The target is an RNA-binding S4 domain-containing protein from a Rikenellaceae bacterium, or possibly one domain of it.

Target sequence: MNRPELQGLGLPERCTLPTESSDKEDDCVRVLRDELGGMAERKLLYTKLVNVLGITDSYARTKVARSISKGVILCNDNSIVTLP

The binder is a 79-residue miniprotein.

Starting design: SLPYVYEIVEDPEEPGITHIIFYFKKGYRDLAYDVARRLRKAGVNVQIEENKGTWDVIAVARMSAREIIRIVEEVVAAA

Co-folded model of the target and the binder:
């Protein structure tokens, strides 16, 4: 979508710059969607993050915790993570 | 000794954010949940996870590790 007006207007204020962060899709979202079909046990998502991103298990666990707190993935009472 | 050990997890992308996991030993479920509740009240993003009878409190926040650890120590000392 070519919307130059967004570039001319948007920037500055609260929209803060769709900003830096807005360019990048969350790693947990991407891996959950692309490797696991959008729904999985939380611990399986850890395993996939480790294998796909080459990160440690501990970092994968904190990465998921942060993505849940950001609301970009959901975790239910049975430790199943889903896309919103 | 202490009912838990902890690990500070390095984040290579966001150095202002602390990642830390508290591994509560077998038998300390209620304490782990109390810690999680207190950390959440302090603005810490917390997930709790059972692992073969141990209870892991997974914490991420824009706070120093020392401050997070101090909160945990207060809860444990009050238990």
């Amino acid at each position: 979508m070519n919307r130059p007006e967004l570039q001319g207007l948007g920037l500055p204020e609260r929209c803060t710059l769709p900003t830096e962060s807005s360019d990048k899709e969350d790693d947990c979202v991407r891996v959950l969607r692309d490797e696991l079909g959008g729904m999985a046990e939380r611990k399986l998502l850890y395993t996939k993050l480790v294998n796909v991103l080459g990160i440690t298990d501990s970092y994968a666990r904190t990465k998921v915790a942060r993505s849940i707190s950001k609301g970009v993935i959901l975790c239910n009472d049975n430790s199943i993570v889903t896309l919103p | 000794s202490l009912p838990y050990v902890y690990e500070i997890v390095e984040d290579p992308e966001e150095p202002g954010i602390t990642h830390i996991i508290f591994y509560f030993k077998k038998g300390y479920r209620d304490l782990a949940y109390d810690v999680a509740r207190r950390l959440r009240k302090a603005g810490v993003n917390v997930q709790i996870e059972e692992n073969k009878g141990t209870w892991d409190v997974i914490a991420v926040a824009r706070m120093s590790a020392r401050e997070i650890i101090r909160i945990v120590e207060e809860v444990v000392a009050a238990a």

The site is a helical surface of the target that includes Arg42, Lys43, Arg61 and Arg66, along with Tyr46, Tyr59, Thr62 and Ala65. The binder meets it with four strands and their loops. All structures and binding changes here are computed, and none has been confirmed by measurement. Each round mutates the best design so far.

## Round 1

True or false: E13Q with E14R strengthens binding.

Prediction: False; binding gets much weaker. In the starting design, loop residue Glu13 lies near the target's like-charged Asp27, while Glu14 forms a salt bridge with the target's Arg66. The variant has no reliable pose. Placing one arginine against another may cost more than neutralizing Glu13 saves.

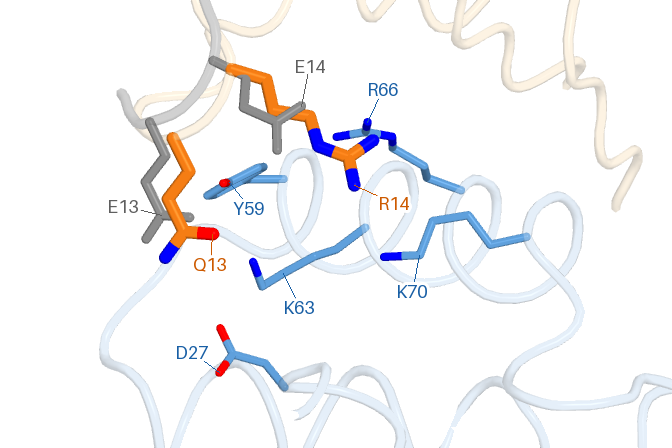
E13Q and E14R overlaid on the earlier pose near target Asp27 and Arg66, with old side chains gray, new ones orange and target residues blue. Here and below, any dashes link polar atoms that lie close in one sampled model; a bond that most other predictions lack is treated as absent in the text.

## Round 2

Judge the P12A, D56I variant: does binding drop?

Prediction: Yes, sharply. Loop residue Pro12 rests on the target's Tyr59, whereas alanine makes no lasting contact. On strand 4, Ile56 still touches the target's Arg61 but cannot form the aspartate's salt bridge. Either loss could matter.

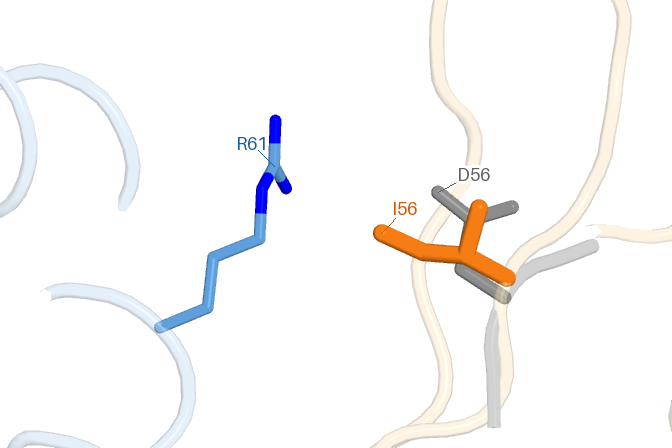
D56I beside target Arg61.

## Round 3

Do P12A and E49K make the association less stable?

Prediction: Yes, far less stable. Glu49, on strand 3, forms salt bridges with the target's Arg42 and Arg61 and a hydrogen bond with its Tyr46. Lysine probably repels those arginines, while P12A again removes the proline that rests on target Tyr59. No dependable pose emerges.

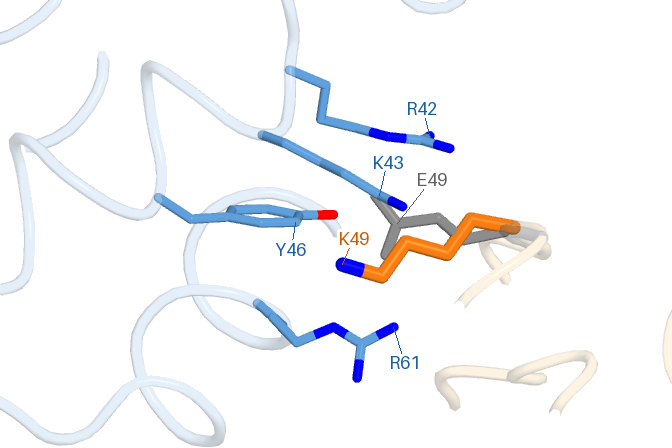
E49K overlaid on the earlier pose among target Arg42, Lys43, Tyr46 and Arg61.

## Round 4

A basic question: what do Q47W and I58Y do to affinity?

Prediction: They greatly reduce it. Gln47, on strand 3, hydrogen-bonds to the target's Arg42 and touches its Ala65 and Ile68. Ile58, on strand 4, lies against target Arg61 and Thr62. The variant's placement is uncertain, perhaps because two large rings crowd these spaces.

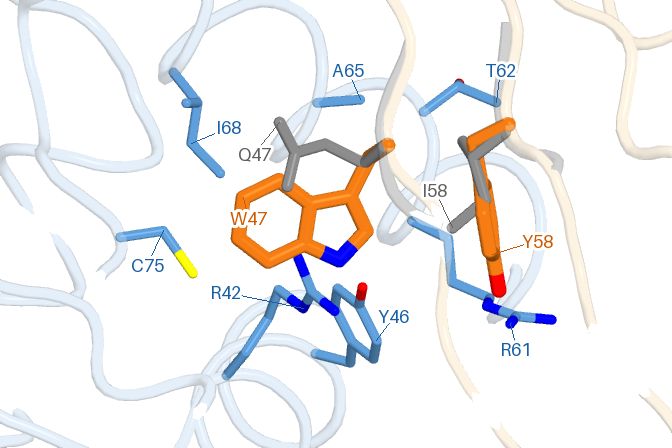
Q47W and I58Y overlaid on the earlier pose near target Arg42, Arg61, Thr62 and Ala65.

## Round 5

So if I introduce V9A and Q47Y, does binding go down?

Prediction: Yes, it drops. Shortening Val9 removes the loop's packing at this position against target Ser58, Tyr59 and Thr62. Tyr47 leans on the target's Arg42 and hydrogen-bonds to its Ser79, but the binder shifts. Binder Ile48 loses its backbone hydrogen bond to Arg42, and Glu49 its salt bridge there.

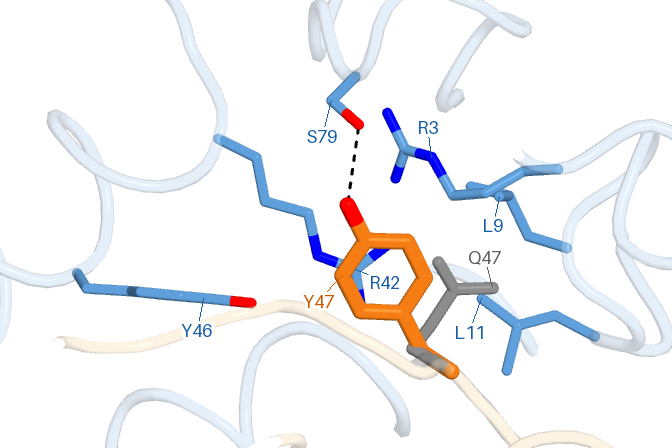
Q47Y near target Arg42 and Ser79, with the old binder overlaid on the new pose.

## Round 6

Would H19F and E49N hurt how this binder sticks?

Prediction: Yes, badly. His19, on strand 2, touches the target's Tyr59 and hydrogen-bonds to its Thr62. Phenylalanine cannot make that bond, and Asn49 lacks the charge that pairs with the target's arginines. The variant finds no convincing pose.

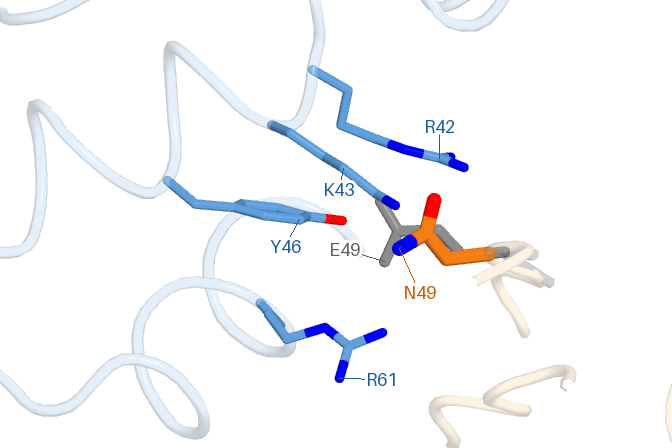
E49N overlaid on the earlier pose near target Arg42, Tyr46 and Arg61.

## Round 7

True or false: N51Y with I58W strengthens binding.

Prediction: False; binding weakens greatly. Asn51, on strand 3, only grazes the target's Lys43, while Ile58 sits against its Arg61 and Thr62. As in round 4, an aromatic at 58 comes with no reliable pose, suggesting limited room, though Tyr51 may contribute.

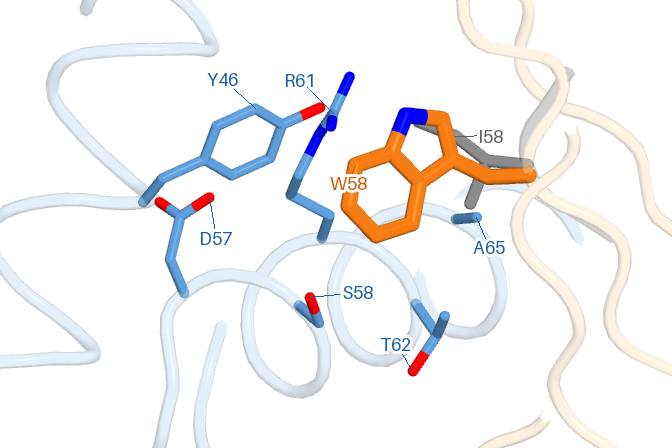
I58W overlaid on the earlier pose near target Arg61 and Thr62.

## Round 8

Judge the E49I, D56E variant: does binding drop?

Prediction: Yes, steeply. Glu56 keeps the salt bridge to target Arg61, but Ile49 merely touches target Arg42, giving up both of the glutamate's salt bridges and its hydrogen bond. The binder's backbone bonds to target Arg42 and Lys43 also disappear, so Glu49 may help hold strand 3 in place.

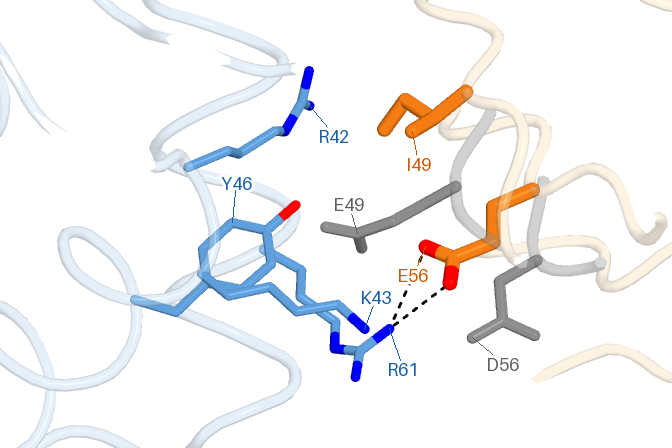
E49I and D56E beside target Arg42, Lys43, Tyr46 and Arg61.

## Round 9

Do I17L and N45I make the association less stable?

Prediction: No, it becomes more stable. Loop residue Ile17 hardly reaches the target's Arg66, whereas leucine packs against it. On strand 3, Ile45 trades asparagine's hydrogen bond to target Ser69 for packing across Ala65, Arg66 and Ser69. An arginine's stem is hydrocarbon, which plausibly suits both new side chains. Both mutations are carried forward.

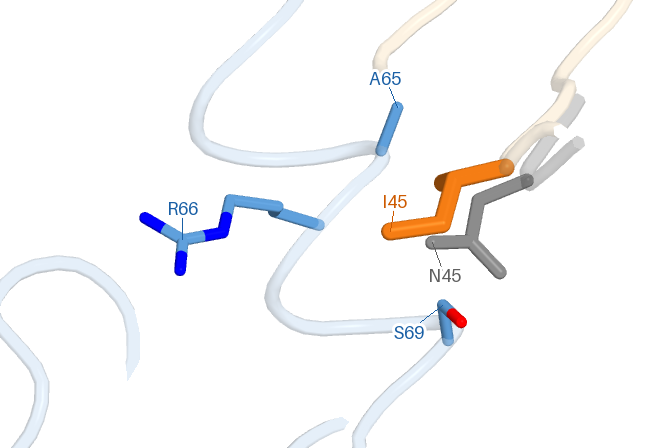
N45I beside target Ala65, Arg66 and Ser69.

## Round 10

What do E13P and D56N do to affinity?

Prediction: They reduce it severely, leaving no dependable pose. Proline removes a negative charge near the target's Asp27 but also constrains the loop. Asparagine keeps roughly the shape of Asp56 without the charge, so losing the salt bridge to target Arg61 is one plausible cause.

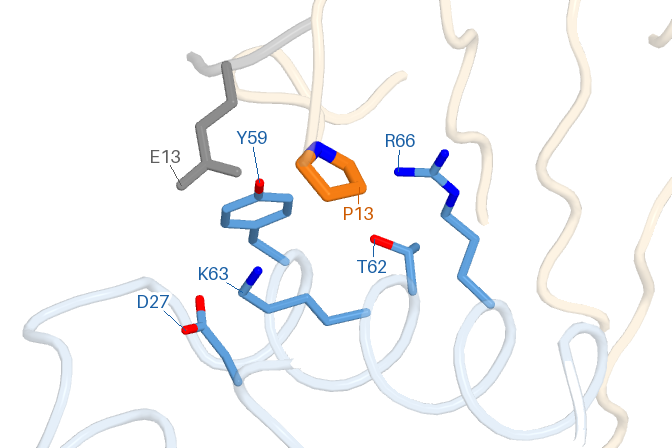
E13P overlaid on the earlier pose near target Asp27 and Lys63.

## Round 11

If I introduce E14Q and E49M, does binding go down?

Prediction: Yes, a long way. Both replacements are about as long as glutamate but neutral, so they cannot make the salt bridges to target Arg66, Arg42 and Arg61. The pose becomes uncertain, suggesting that length cannot stand in for charge.

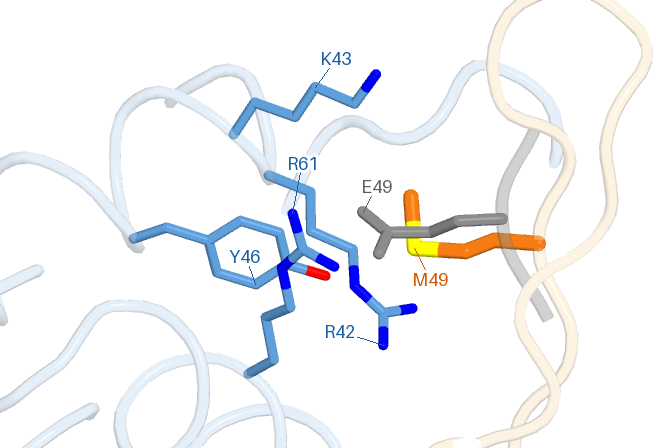
E49M near target Arg42, Tyr46 and Arg61.

## Round 12

Would H19S and Q47E hurt how this binder sticks?

Prediction: No, they should help. Glu47 turns a hydrogen bond with the target's Arg42 into a salt bridge while still touching its Ala65 and Ile68. Ser19 stays against target Thr62 but gives up histidine's hydrogen bond and its contact with target Tyr59. The added charge is a likely benefit, though it is not tested alone. Both mutations join the best design so far.

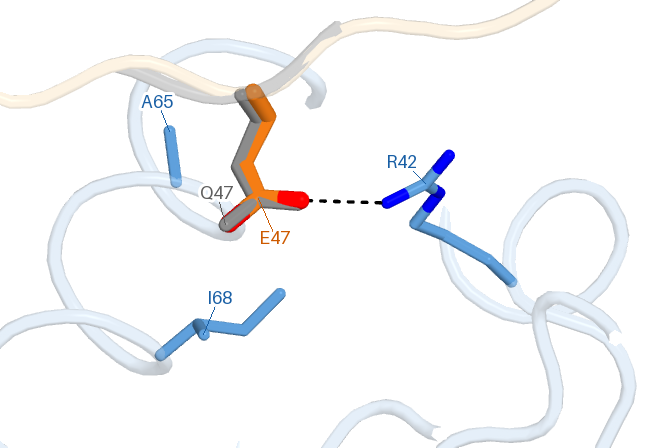
Q47E beside target Arg42, Ala65 and Ile68.

## Round 13

True or false: S19Y with D56L strengthens binding.

Prediction: False; binding gets much weaker. Tyrosine puts a large ring where serine meets the target's Thr62, and leucine cannot form the salt bridge to its Arg61. With no trustworthy pose, crowding and lost charge both remain possible explanations.

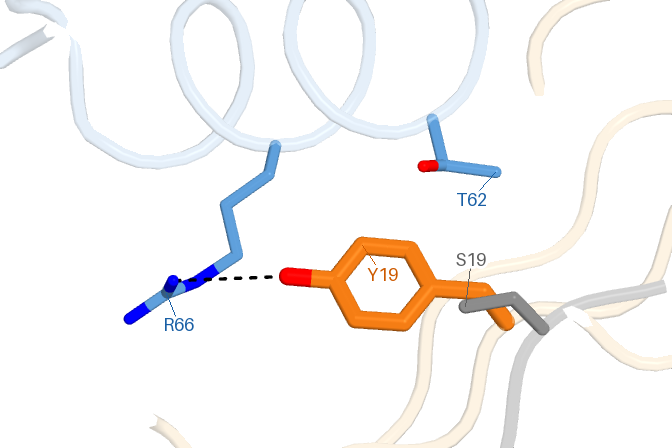
S19Y near target Thr62 and Arg66.

## Round 14

Judge the S19H, I45S variant: does binding drop?

Prediction: Yes, it drops. His19 regains its contacts with the target's Tyr59 and Thr62. Ser45 hydrogen-bonds to target Ser69 but loses isoleucine's packing on Ala65, Arg66 and Ser69. Together with round 9, this suggests that nonpolar packing at 45 is worth more than that hydrogen bond.

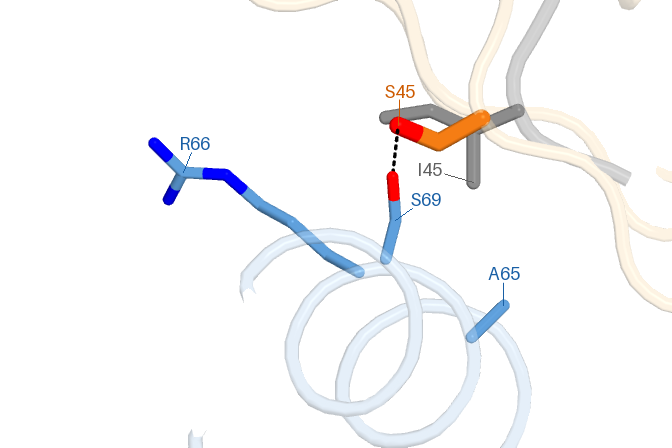
I45S beside target Ala65, Arg66 and Ser69.

## Round 15

Do L17F and D56E make the association less stable?

Prediction: Yes, much less stable. Phe17 only brushes the target's Arg66, which leucine packs against, and binder Ile45 loses that contact too. Glu56 keeps the salt bridge to target Arg61. Poorer packing or the longer acid could be responsible, but these modest contact changes hardly explain so large a drop.

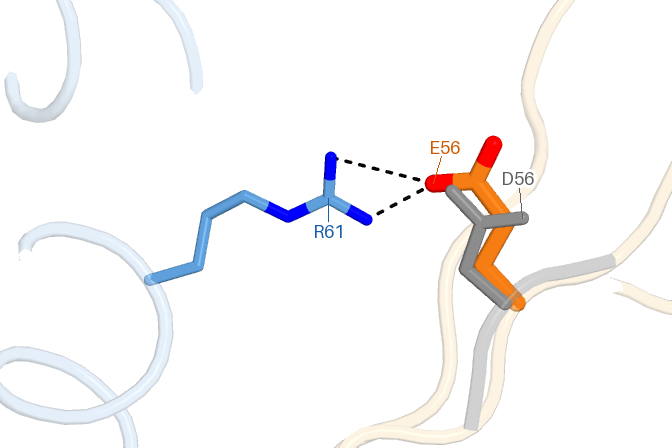
D56E beside target Arg61.

## Round 16

What do L17Y and E49W do to affinity?

Prediction: They reduce it greatly. Tyr17 loses leucine's hold on the target's Arg66. Trp49 lies against target Arg42 and Cys75 without the glutamate's polar bonds. Binder Glu14 and Glu47 also lose their salt bridges, and new polar contacts elsewhere apparently fail to compensate.

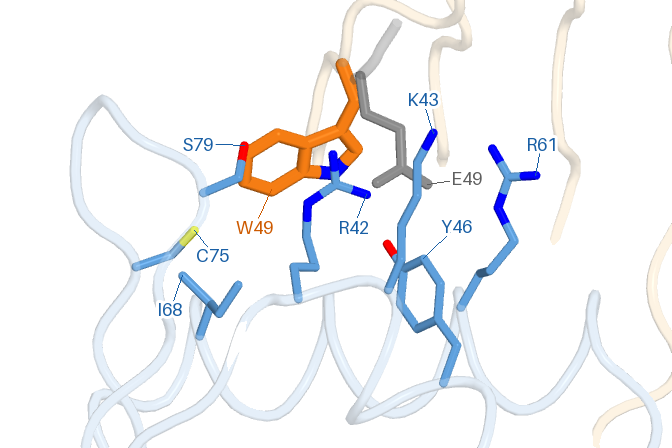
E49W near target Arg42, Tyr46, Arg61 and Cys75.

## Round 17

So if I introduce E14W and I21K, does binding go down?

Prediction: Yes, heavily. Tryptophan removes the acid paired with the target's Arg66. On strand 2, Ile21 packs against target Ser58 and Arg61, where lysine would probably meet repulsion. No reliable pose is found.

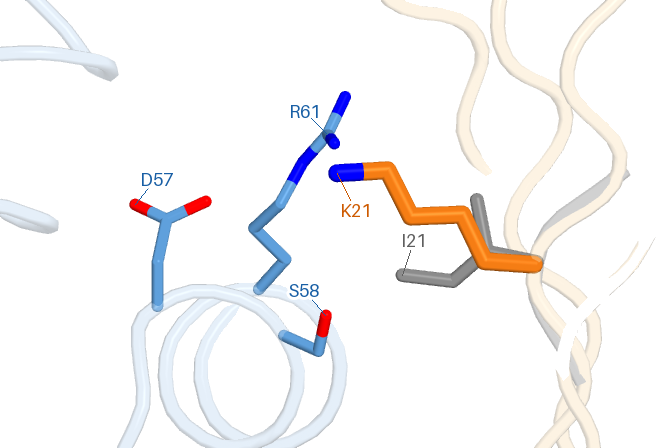
I21K overlaid on the earlier pose near target Ser58 and Arg61.

## What this target wants

The best design overall comes from round 12 and carries I17L, H19S, N45I and Q47E. It is predicted to bind far better than the starting design, with a confidently modelled interface.

Final design: SLPYVYEIVEDPEEPGLTSIIFYFKKGYRDLAYDVARRLRKAGVIVEIEENKGTWDVIAVARMSAREIIRIVEEVVAAA

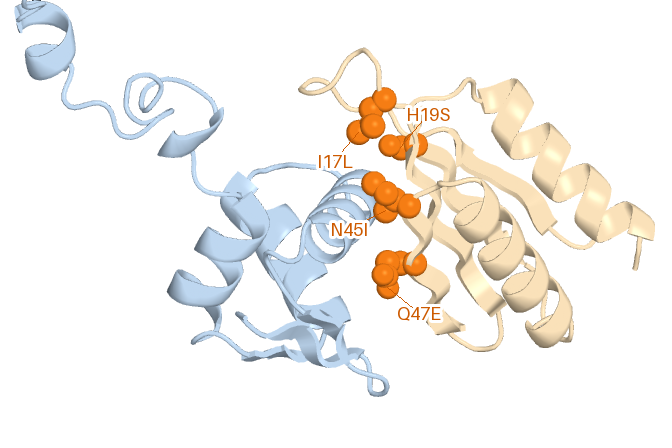
The final complex, with the target pale blue, the binder pale orange and side chains that differ from the start as orange spheres.

The predictions favor acids facing the target's arginines: Glu47 and Glu49 at Arg42, Glu49 and Asp56 at Arg61, and Glu14 at Arg66. Every variant that replaces binder Glu14, Glu49 or Asp56 fares much worse, even with glutamate at 56. Mutations always come in pairs here, so individual contributions remain inferences.

Around these charges, the predictions favor medium-sized nonpolar side chains: Leu17 and Ile45 by the target's Arg66, Ile21 and Ile58 by its Arg61, and Val9 and Pro12 on its Tyr59. A small serine is accommodated at binder position 19, and strand 3 keeps its backbone hydrogen bonds to target Arg42 and Lys43.

They disfavor positive charges beside the target's arginines, removal of the paired acids, shortening of the loop side chains on target Tyr59, and large aromatics at binder positions 17, 19, 47, 49 and 58.